# Side-chain edits at a nanobody interface with a BrnT family toxin

A protein surface made of strands, loops and a helix poses a mixed chemical problem. A binder has to cover nonpolar groups while compensating any charged or polar group that it takes away from water. Here the site belonged to a BrnT family toxin from Pseudomonadota, and the binder was a nanobody.

Target sequence: MEIEFDSDKRDKTLTERGMDFARAGEVFAGRHFTAEDTREDYSEPRHITVGKLDGRMVVMVWTPRGEARRIISMRKANEREQARYAHRLD

Starting nanobody: ELQLVESGGGLVQAGGSLTVSCAASGFTFSTYAIGWSRQAPGKERELVAYINLFDQIKYEDTVKGRFTISRDNAKNTLYLQMNSLKPEDTAMYYCARAGDNSPSFEYWGQGTQVTVSG

Structure prediction before any mutation:
Amino acid sequence: MEIEFDSDKRDKTLTERGMDFARAGEVFAGRHFTAEDTREDYSEPRHITVGKLDGRMVVMVWTPRGEARRIISMRKANEREQARYAHRLD
Amino acid sequence: ELQLVESGGGLVQAGGSLTVSCAASGFTFSTYAIGWSRQAPGKERELVAYINLFDQIKYEDTVKGRFTISRDNAKNTLYLQMNSLKPEDTAMYYCARAGDNSPSFEYWGQGTQVTVSG
């Protein structure tokens, strides 16, 4: 599985949130689950994956690019999300 | 095991209102995308409305403003409140759940019939 991303967006997210898009493969390799992102009428499919990075629950938004996955955003799950989804990851 | 059981269908006059329900069991209800699809006689099944992981809601254009989807996580129940019903809303209404690692809806119940006369 190849990971793609906008390098400027990756650098900004890493600086501001401590989250590195380049490590998304680790999230996909562990326990995770995925749903469609319907927050907007996007011009292309967007998916939301909830998983773990360094033992912390993270939320990633991504879109398919052939066999690659292009990471759009990555953040830590908030307190409500952690409480709600913890058992799906263990 | 995983079960989706619809109820609340029936006969209603055009312009009327009806609420259908889906009782869910066998999975952790609040952590899946869940929604409603319908199939009218001689037509293909179409997605009507759904709620995703972040409690965000999407409606098919033909039901926007008339239908309201909601869920009660404490009761493991999904609802569809249908207002301003039209004869073209006549269909079997199915509760649907997304797959475990797929955005696609992969599980359905047996359905509940809604018939709008009028």
């Amino acid at each position: 599985m190849e990971i793609e991303f906008d390098s400027d967006k990756r650098d900004k997210t890493l600086t501001e949130r401590g989250m590195d898009f380049a490590r998304a493969g680790e999230v996909f390799a562990g326990r995770h689950f995925t749903a469609e992102d319907t927050r907007e009428d996007y011009s292309e499919p967007r998916h939301i994956t909830v998983g773990k990075l360094d033992g912390r629950m993270v939320v990633m938004v991504w879109t398919p690019r052939g066999e690659a996955r292009r990471i759009i955003s990555m953040r830590k799950a908030n307190e409500r999300e952690q409480a709600r989804y913890a058992h799906r990851l263990d | 095991e995983l079960q989706l059981v619809e109820s609340g269908g029936g006969l209603v006059q055009a312009g009327g209102s009806l609420t259908v329900s889906c009782a869910a069991s066998g999975f952790t209800f609040s952590t899946y995308a869940i929604g409603w699809s319908r199939q009218a006689p001689g037509k293909e099944r179409e997605l009507v409305a759904y709620i995703n992981l972040f409690d965000q809601i999407k409606y098919e254009d033909t039901v926007k403003g008339r239908f309201t989807i909601s869920r009660d996580n404490a009761k493991n129940t999904l609802y569809l409140q249908m207002n301003s019903l039209k004869p073209e809303d006549t269909a079997m209404y199915y509760c649907a759940r997304a797959g475990d690692n797929s955005p696609s809806f992969e599980y359905w119940g047996q359905g509940t019939q809604v018939t709008v006369s009028g």

All structures and effects on binding were computed, and none was tested experimentally. A script chose the edits and applied them to the reference, meaning the best design so far. Numbering is sequential along each chain and follows no antibody scheme. All edited positions belong to the nanobody.

## CDR2 and the target strand

The first design combined L53M in CDR2 with N101S in CDR3. The starting nanobody had no reliable docked position, so the old residues had no assignable contacts. Predicted binding improved, and this design became the reference. Met53 lay against target Phe33, Ala35 and Tyr85, and its backbone hydrogen-bonded to Arg84 and Tyr85. The Ser101 backbone bonded to target Thr34. Flexible methionine may have suited this largely nonpolar patch, although either edit could have been responsible.

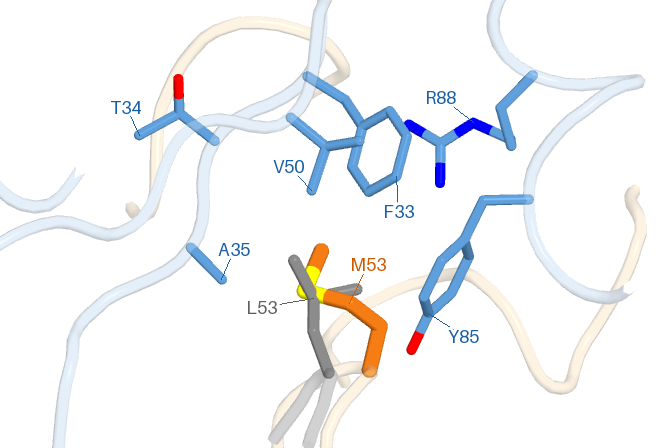
L53M beside target Phe33, Ala35 and Tyr85, with the old side chain gray, the new one orange and target residues blue. Dashes in these pictures mark polar contacts in a single prediction; the discussion ignores those that don't recur across predictions.

I57L altered a residue whose backbone hydrogen-bonded to target Thr38. Predicted binding was essentially unchanged, and the reference stood. Leucine kept the bond, which presumably depended little on side-chain branching.

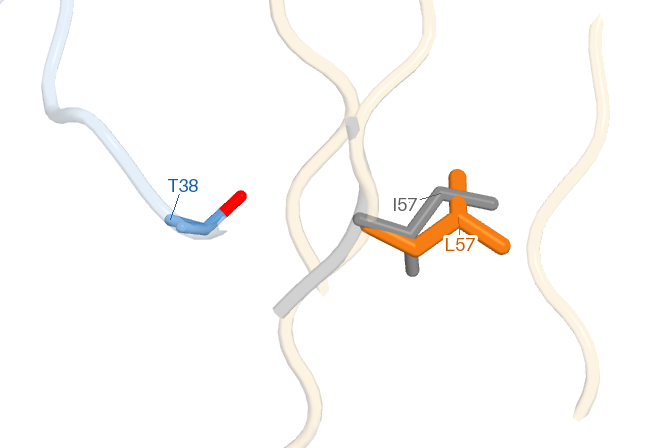
I57L beside target Thr38.

S30G and N52D came together. The Ser30 backbone had bonded to target Arg84, and Asn52 to the backbone of target Glu36. The modelled interaction got weaker, and the edits were dropped. No dependable pose remained. Aspartate lacks the amide donor of asparagine and may have been repelled by Glu36, while glycine may have loosened CDR1.

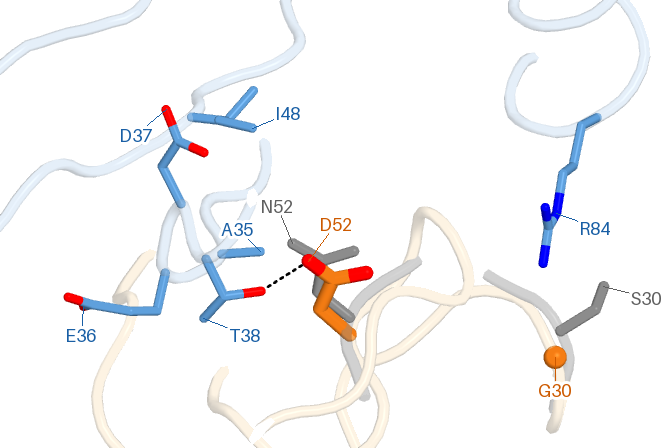
N52D and S30G with target Glu36, Asp37 and Arg84.

## CDR1 and the target helix

Y32F removed the hydroxyl from a tyrosine that both rested against target Arg88 and hydrogen-bonded to it. There was little change in predicted binding, so Tyr32 stayed. Phenylalanine kept the packing without the bond, and contacts from nanobody Tyr50 to target Glu36 and nanobody Pro103 to target His47 lapsed. The ring apparently mattered more than its hydroxyl.

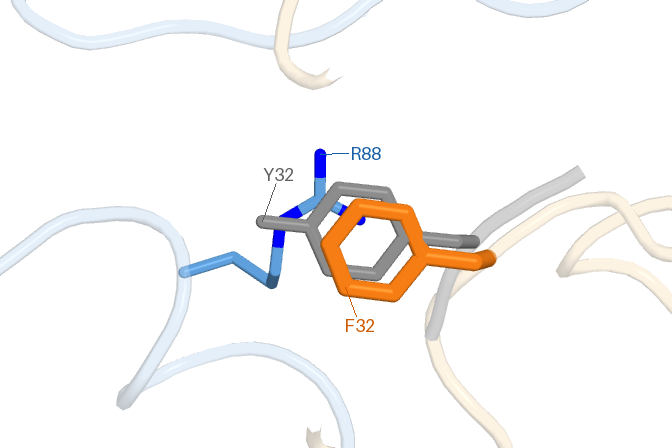
Y32F beside target Arg88.

T31I and Q56N replaced a threonine nestled among target Arg84, Tyr85, His87 and Arg88, with a backbone bond to Arg88, and a glutamine touching target Arg39. Predicted binding was reduced, and the nanobody could no longer be placed with confidence. Isoleucine may have been too bulky or nonpolar for the helix surface, or asparagine too short to reach Arg39.

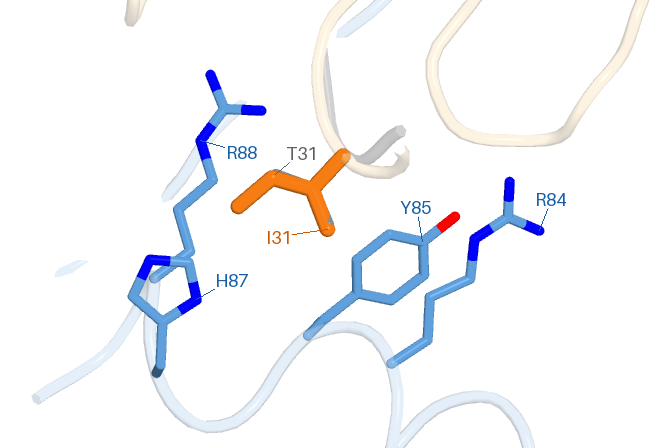
T31I among target Arg84, Tyr85, His87 and Arg88.

The next design carried T28K and S30W. Thr28 had touched and hydrogen-bonded to target His87, while Ser30 held target Arg84 through its backbone. The modelled interaction was about as strong as before, and neither edit was kept. Lys28 touched His87 without the bond, Trp30 added packing against Arg84, and nanobody Pro103 left target His47. Gains and losses may have cancelled.

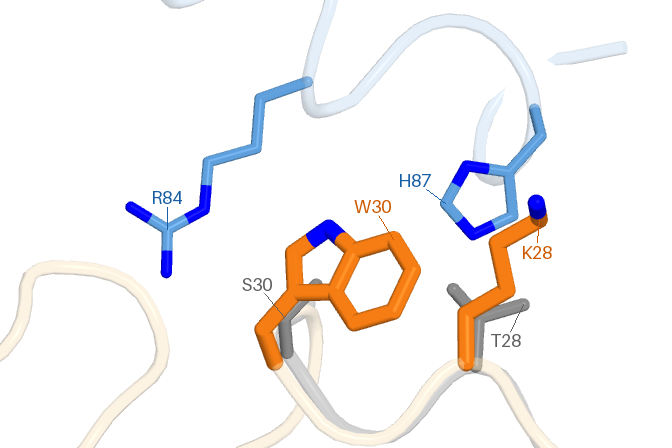
T28K and S30W with target Arg84 and His87.

## CDR3, Arg88 and the neighbouring nonpolar patch

D100E and P103K both altered CDR3. Asp100 had formed a salt bridge with target Arg88 and a backbone-to-backbone bond with Thr34, while Pro103 covered target Thr34, Ala35, Glu36 and His47. The modelled interaction got stronger, and both edits entered the reference. Glu100 kept only the salt bridge, and Lys103 had no lasting contact. In CDR2, Phe54 gained packing against target Phe33 and Ala35, Gln56 bonded to target Asp37, and Tyr50 lost its packing against target Glu36 and Thr38. A longer acid or the removal of proline may have let the nanobody settle differently.

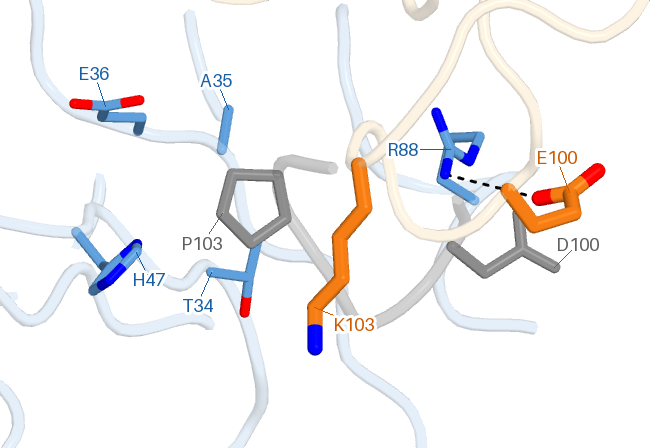
D100E and P103K with target Thr34, Glu36, His47 and Arg88.

F54W was paired with I57L. Phe54 had sat among target Phe33, Ala35, Ile48, Val50 and Tyr85, whereas Ile57 only grazed target Thr38. Predicted binding fell sharply, leaving no credible pose. Because I57L alone had been neutral earlier, the likelier cause was an indole too large for this hydrophobic patch.

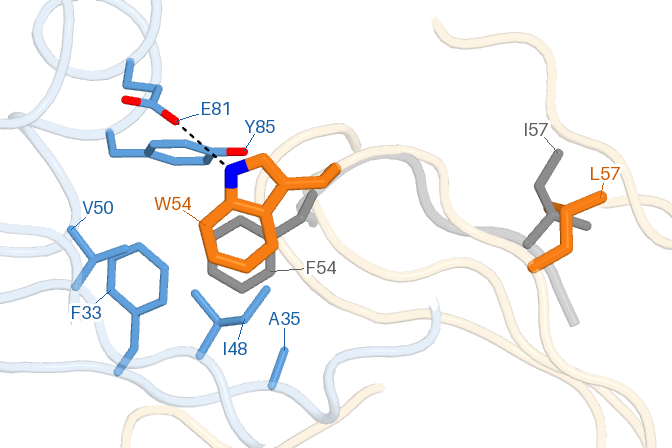
F54W and I57L with target Phe33, Ala35, Ile48, Val50 and Tyr85.

M53L restored the starting residue where methionine contacted target Phe33 and Ala35 and made backbone bonds to Arg84 and Tyr85. This single edit reduced predicted binding. Leucine kept the packing and also touched Tyr85, but the bond to Arg84 disappeared. Its branched side chain may have displaced the backbone.

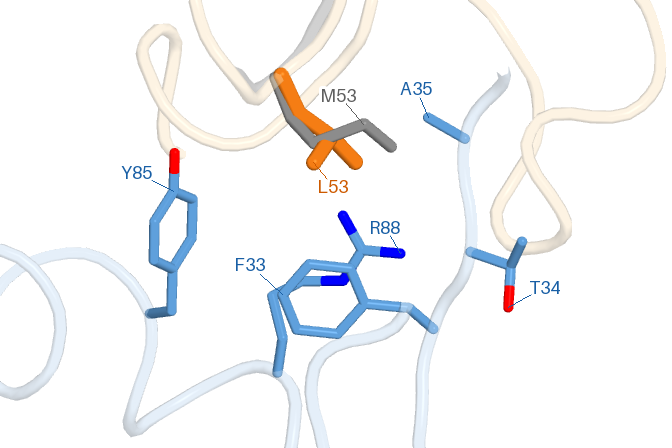
M53L beside target Phe33, Ala35 and Tyr85.

T31V and Y32S changed adjacent CDR1 residues. Thr31 had contacted target Arg84, Tyr85 and Arg88, and Tyr32 had leaned on Arg88. The modelled interaction became much weaker, with no well-defined complex. Valine is close to threonine in size, so the missing hydroxyl at position 31, the missing ring at position 32, or both were plausible causes.

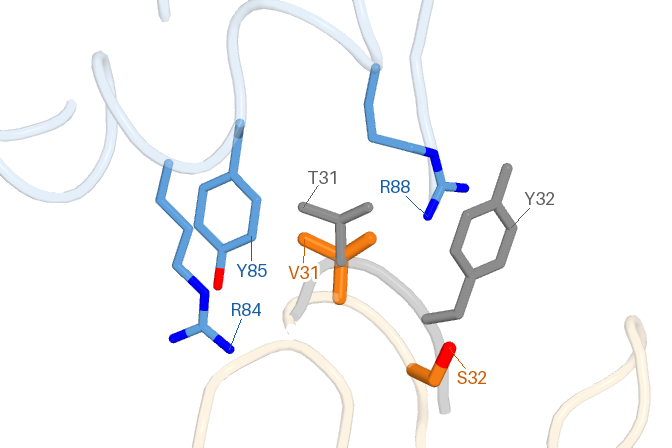
T31V and Y32S with target Arg84, Tyr85 and Arg88.

N52K accompanied M53L. Asn52 had bonded to the backbone of target Glu36, and Met53 had bridged the target strand and helix. Predicted binding was greatly reduced, and the docking became uncertain. The loss exceeded that from M53L alone, suggesting that a long, charged lysine could not replace the compact amide.

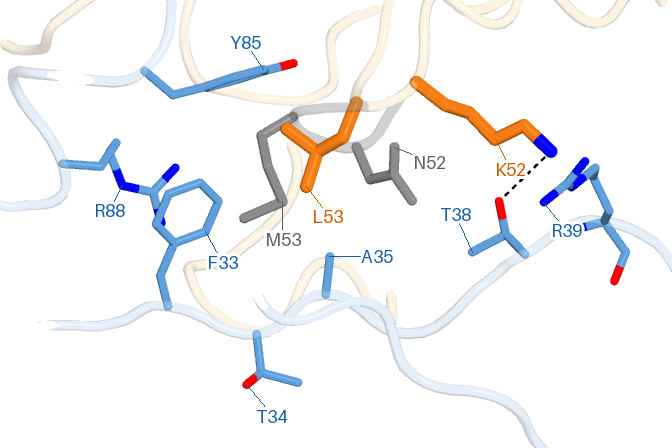
M53L and N52K with target Phe33, Ala35, Thr38 and Arg39.

Another design joined F54W, in the hydrophobic patch, to E100D, at the salt bridge with target Arg88. A large drop in predicted binding followed, and no trustworthy pose emerged. Aspartate had formed that bridge in an earlier reference, so suspicion again fell mainly on tryptophan, though it was never tested alone.

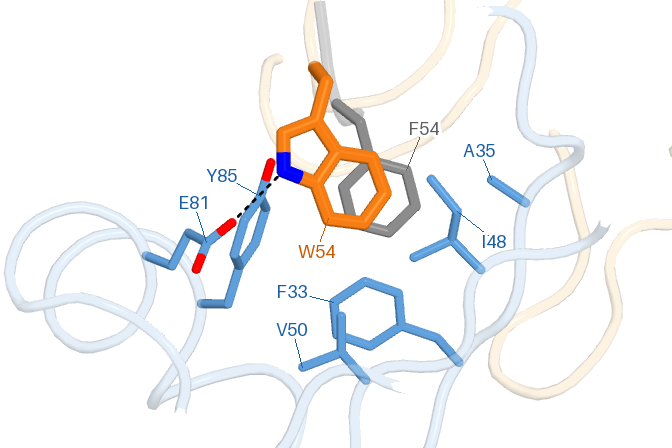
F54W among target Phe33, Ala35, Ile48, Val50 and Tyr85.

M53P put a cyclic residue where methionine touched target Phe33 and Ala35 and bonded through its backbone to Arg84 and Tyr85. Predicted binding improved, making this the new reference. Proline preserved all of these contacts, so they did not explain the gain. Its ring may have held CDR2 in a suitable shape, which leucine would not enforce.

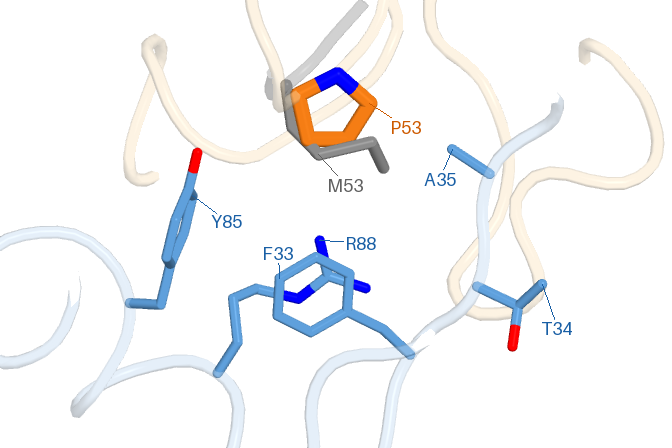
M53P beside target Phe33, Ala35 and Tyr85.

T31I and P53L replaced the threonine against target Arg84, Tyr85 and Arg88 and the proline over target Phe33 and Ala35. The modelled interaction weakened greatly, and the nanobody had no settled placement. Both new residues had appeared in earlier losses, and together they may have disturbed the fit to helix and strand.

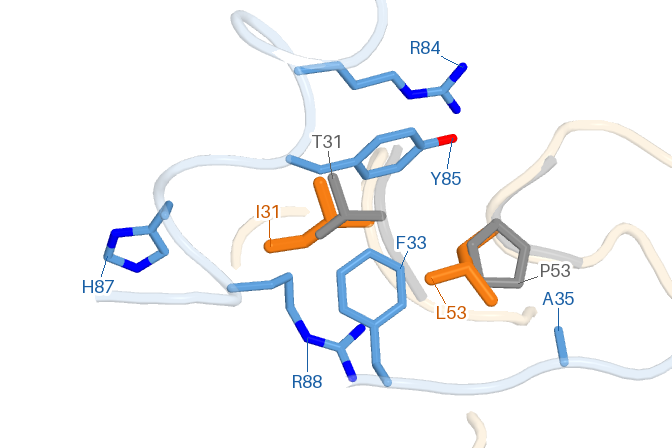
P53L and T31I with target Phe33, Ala35, Arg84, Tyr85 and Arg88.

P53L was next combined with E100D and S101T. Pro53 had covered the nonpolar patch, Glu100 had held target Arg88 by a salt bridge and a backbone bond, and Ser101 had no persistent partner. Predicted binding was much reduced, and new contacts could not be assigned. Losing the rigidity of proline and the reach of glutamate may both have contributed.

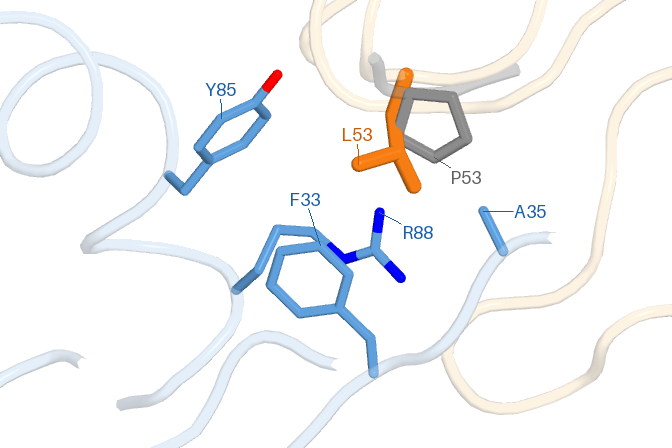
P53L beside target Phe33, Ala35, Tyr85 and Arg88.

## The helix arginines and the target loop

S30Y, Y32H and E100K all faced the target helix, where the Ser30 backbone bonded to Arg84, Tyr32 rested on Arg88, and Glu100 paired with Arg88. The result was a far weaker modelled interaction without a reliable pose. Placing lysine opposite arginine probably turned attraction into repulsion, although the other edits could have added to the loss.

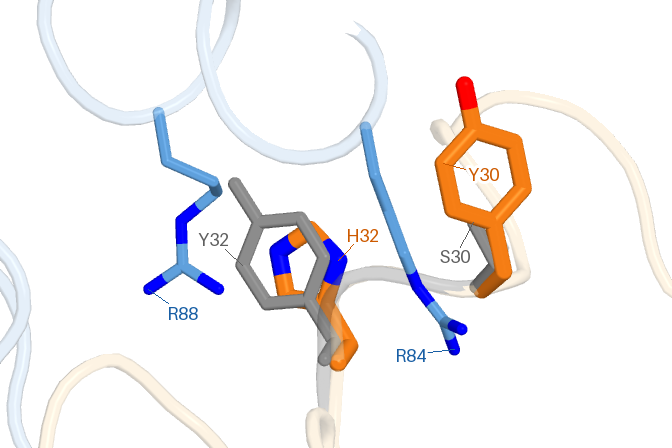
S30Y and Y32H with target Arg84 and Arg88.

S30D and T31I changed the serine bonded to target Arg84 and the threonine contacting Arg84, Tyr85 and Arg88. Predicted binding was reduced. Yet Asp30 added packing and a salt bridge to Arg84, and Ile31 retained the threonine's contacts. The contacts thus offered no explanation, though isoleucine may have been a poor match for these polar surroundings.

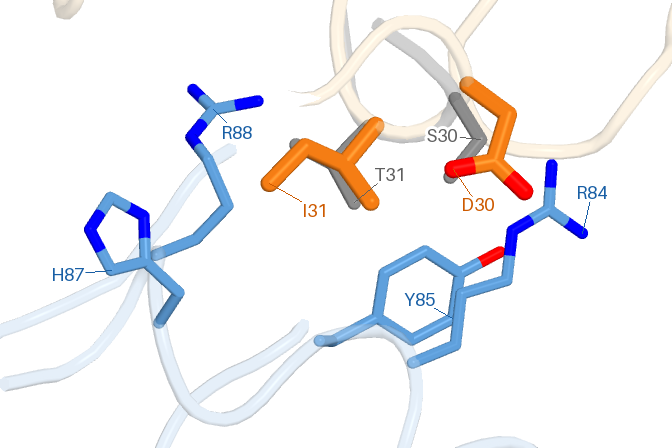
T31I and S30D with target Arg84, Tyr85, His87 and Arg88.

S30I was tested with S102M. Ser30 had its backbone bond to target Arg84, while Ser102 had no stable contact. Predicted binding dropped steeply. Ile30 kept the bond and lay against Arg84, Met102 brushed target Phe33, Thr34, Ala35 and Arg88, and nanobody Pro53 lost contact with Ala35. Since position 30 had earlier accommodated tryptophan, crowding by methionine was the more plausible cause.

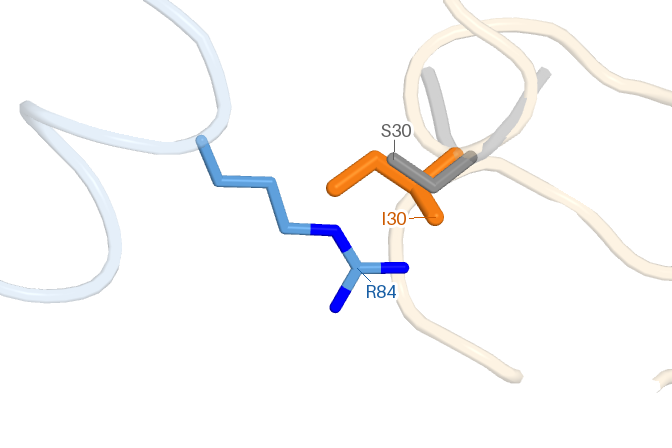
S30I beside target Arg84.

S30D, Q56S and A98E spanned all three CDRs. Ser30 had bonded to target Arg84, and Ala98 had no regular partner. Gln56 had touched target Arg39 and bonded to Asp37 and the Thr38 backbone. The modelled interaction got stronger, and all three edits were kept. Asp30 formed a salt bridge with target Arg84, and Glu98 formed one with Arg88. Ser56 lay against target Thr38, bonding to its side chain and to the backbones of Glu36 and Thr38. Nanobody Thr28 and Thr31 gained contacts with target His87, while Thr31 lost its packing against Arg88, as did Pro53 against Phe33 and Ala35. Better charge pairing and a closer fit to the loop probably outweighed these losses, but no edit was isolated.

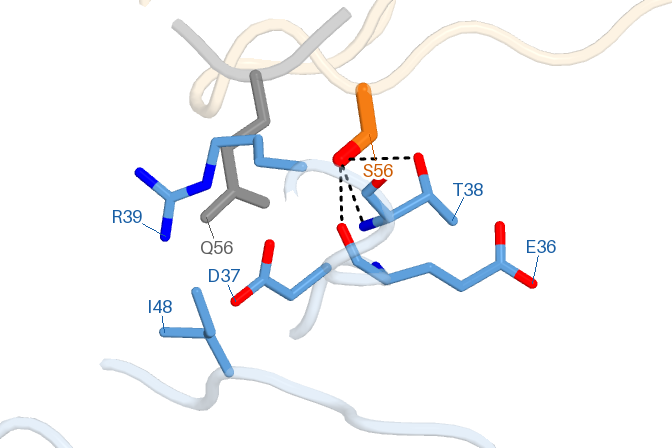
Q56S beside target Glu36, Asp37, Thr38 and Arg39.

## The whole interface

That design was the best overall, carrying S30D, L53P, Q56S, A98E, D100E, N101S and P103K. Its predicted binding was far better than that of the starting nanobody, and its interface was modelled with moderate confidence.

Final nanobody: ELQLVESGGGLVQAGGSLTVSCAASGFTFDTYAIGWSRQAPGKERELVAYINPFDSIKYEDTVKGRFTISRDNAKNTLYLQMNSLKPEDTAMYYCAREGESSKSFEYWGQGTQVTVSG

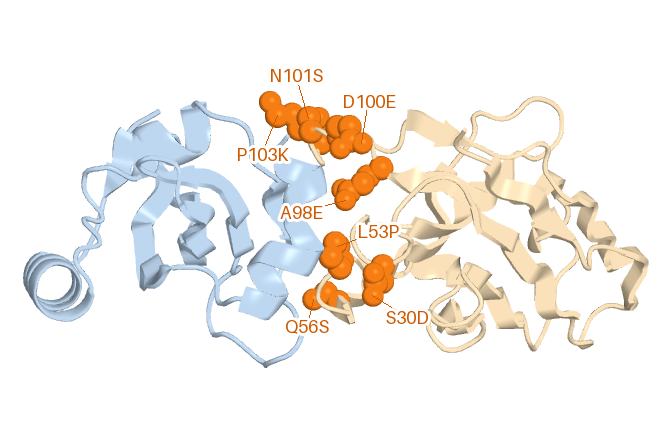
The final complex, with the target pale blue, the nanobody pale orange and side chains that differ from the start as orange spheres.

The predictions favored acidic side chains facing the target helix, with Asp30 opposite Arg84 and both Glu98 and Glu100 opposite Arg88. Beside these, they favored a small polar threonine at nanobody position 31 and an aromatic ring at 32. In CDR2, the preferred arrangement was Phe54 on the nonpolar patch around target Phe33, Ala35, Ile48 and Tyr85, a rigid proline at 53, and compact Asn52 and Ser56 bonding to the target backbone.

The models argued against leucine at position 53. On evidence from combined edits only, they also argued against tryptophan at 54, isoleucine or valine at 31, serine at 32, either charge at 52, lysine at 100 and methionine at 102.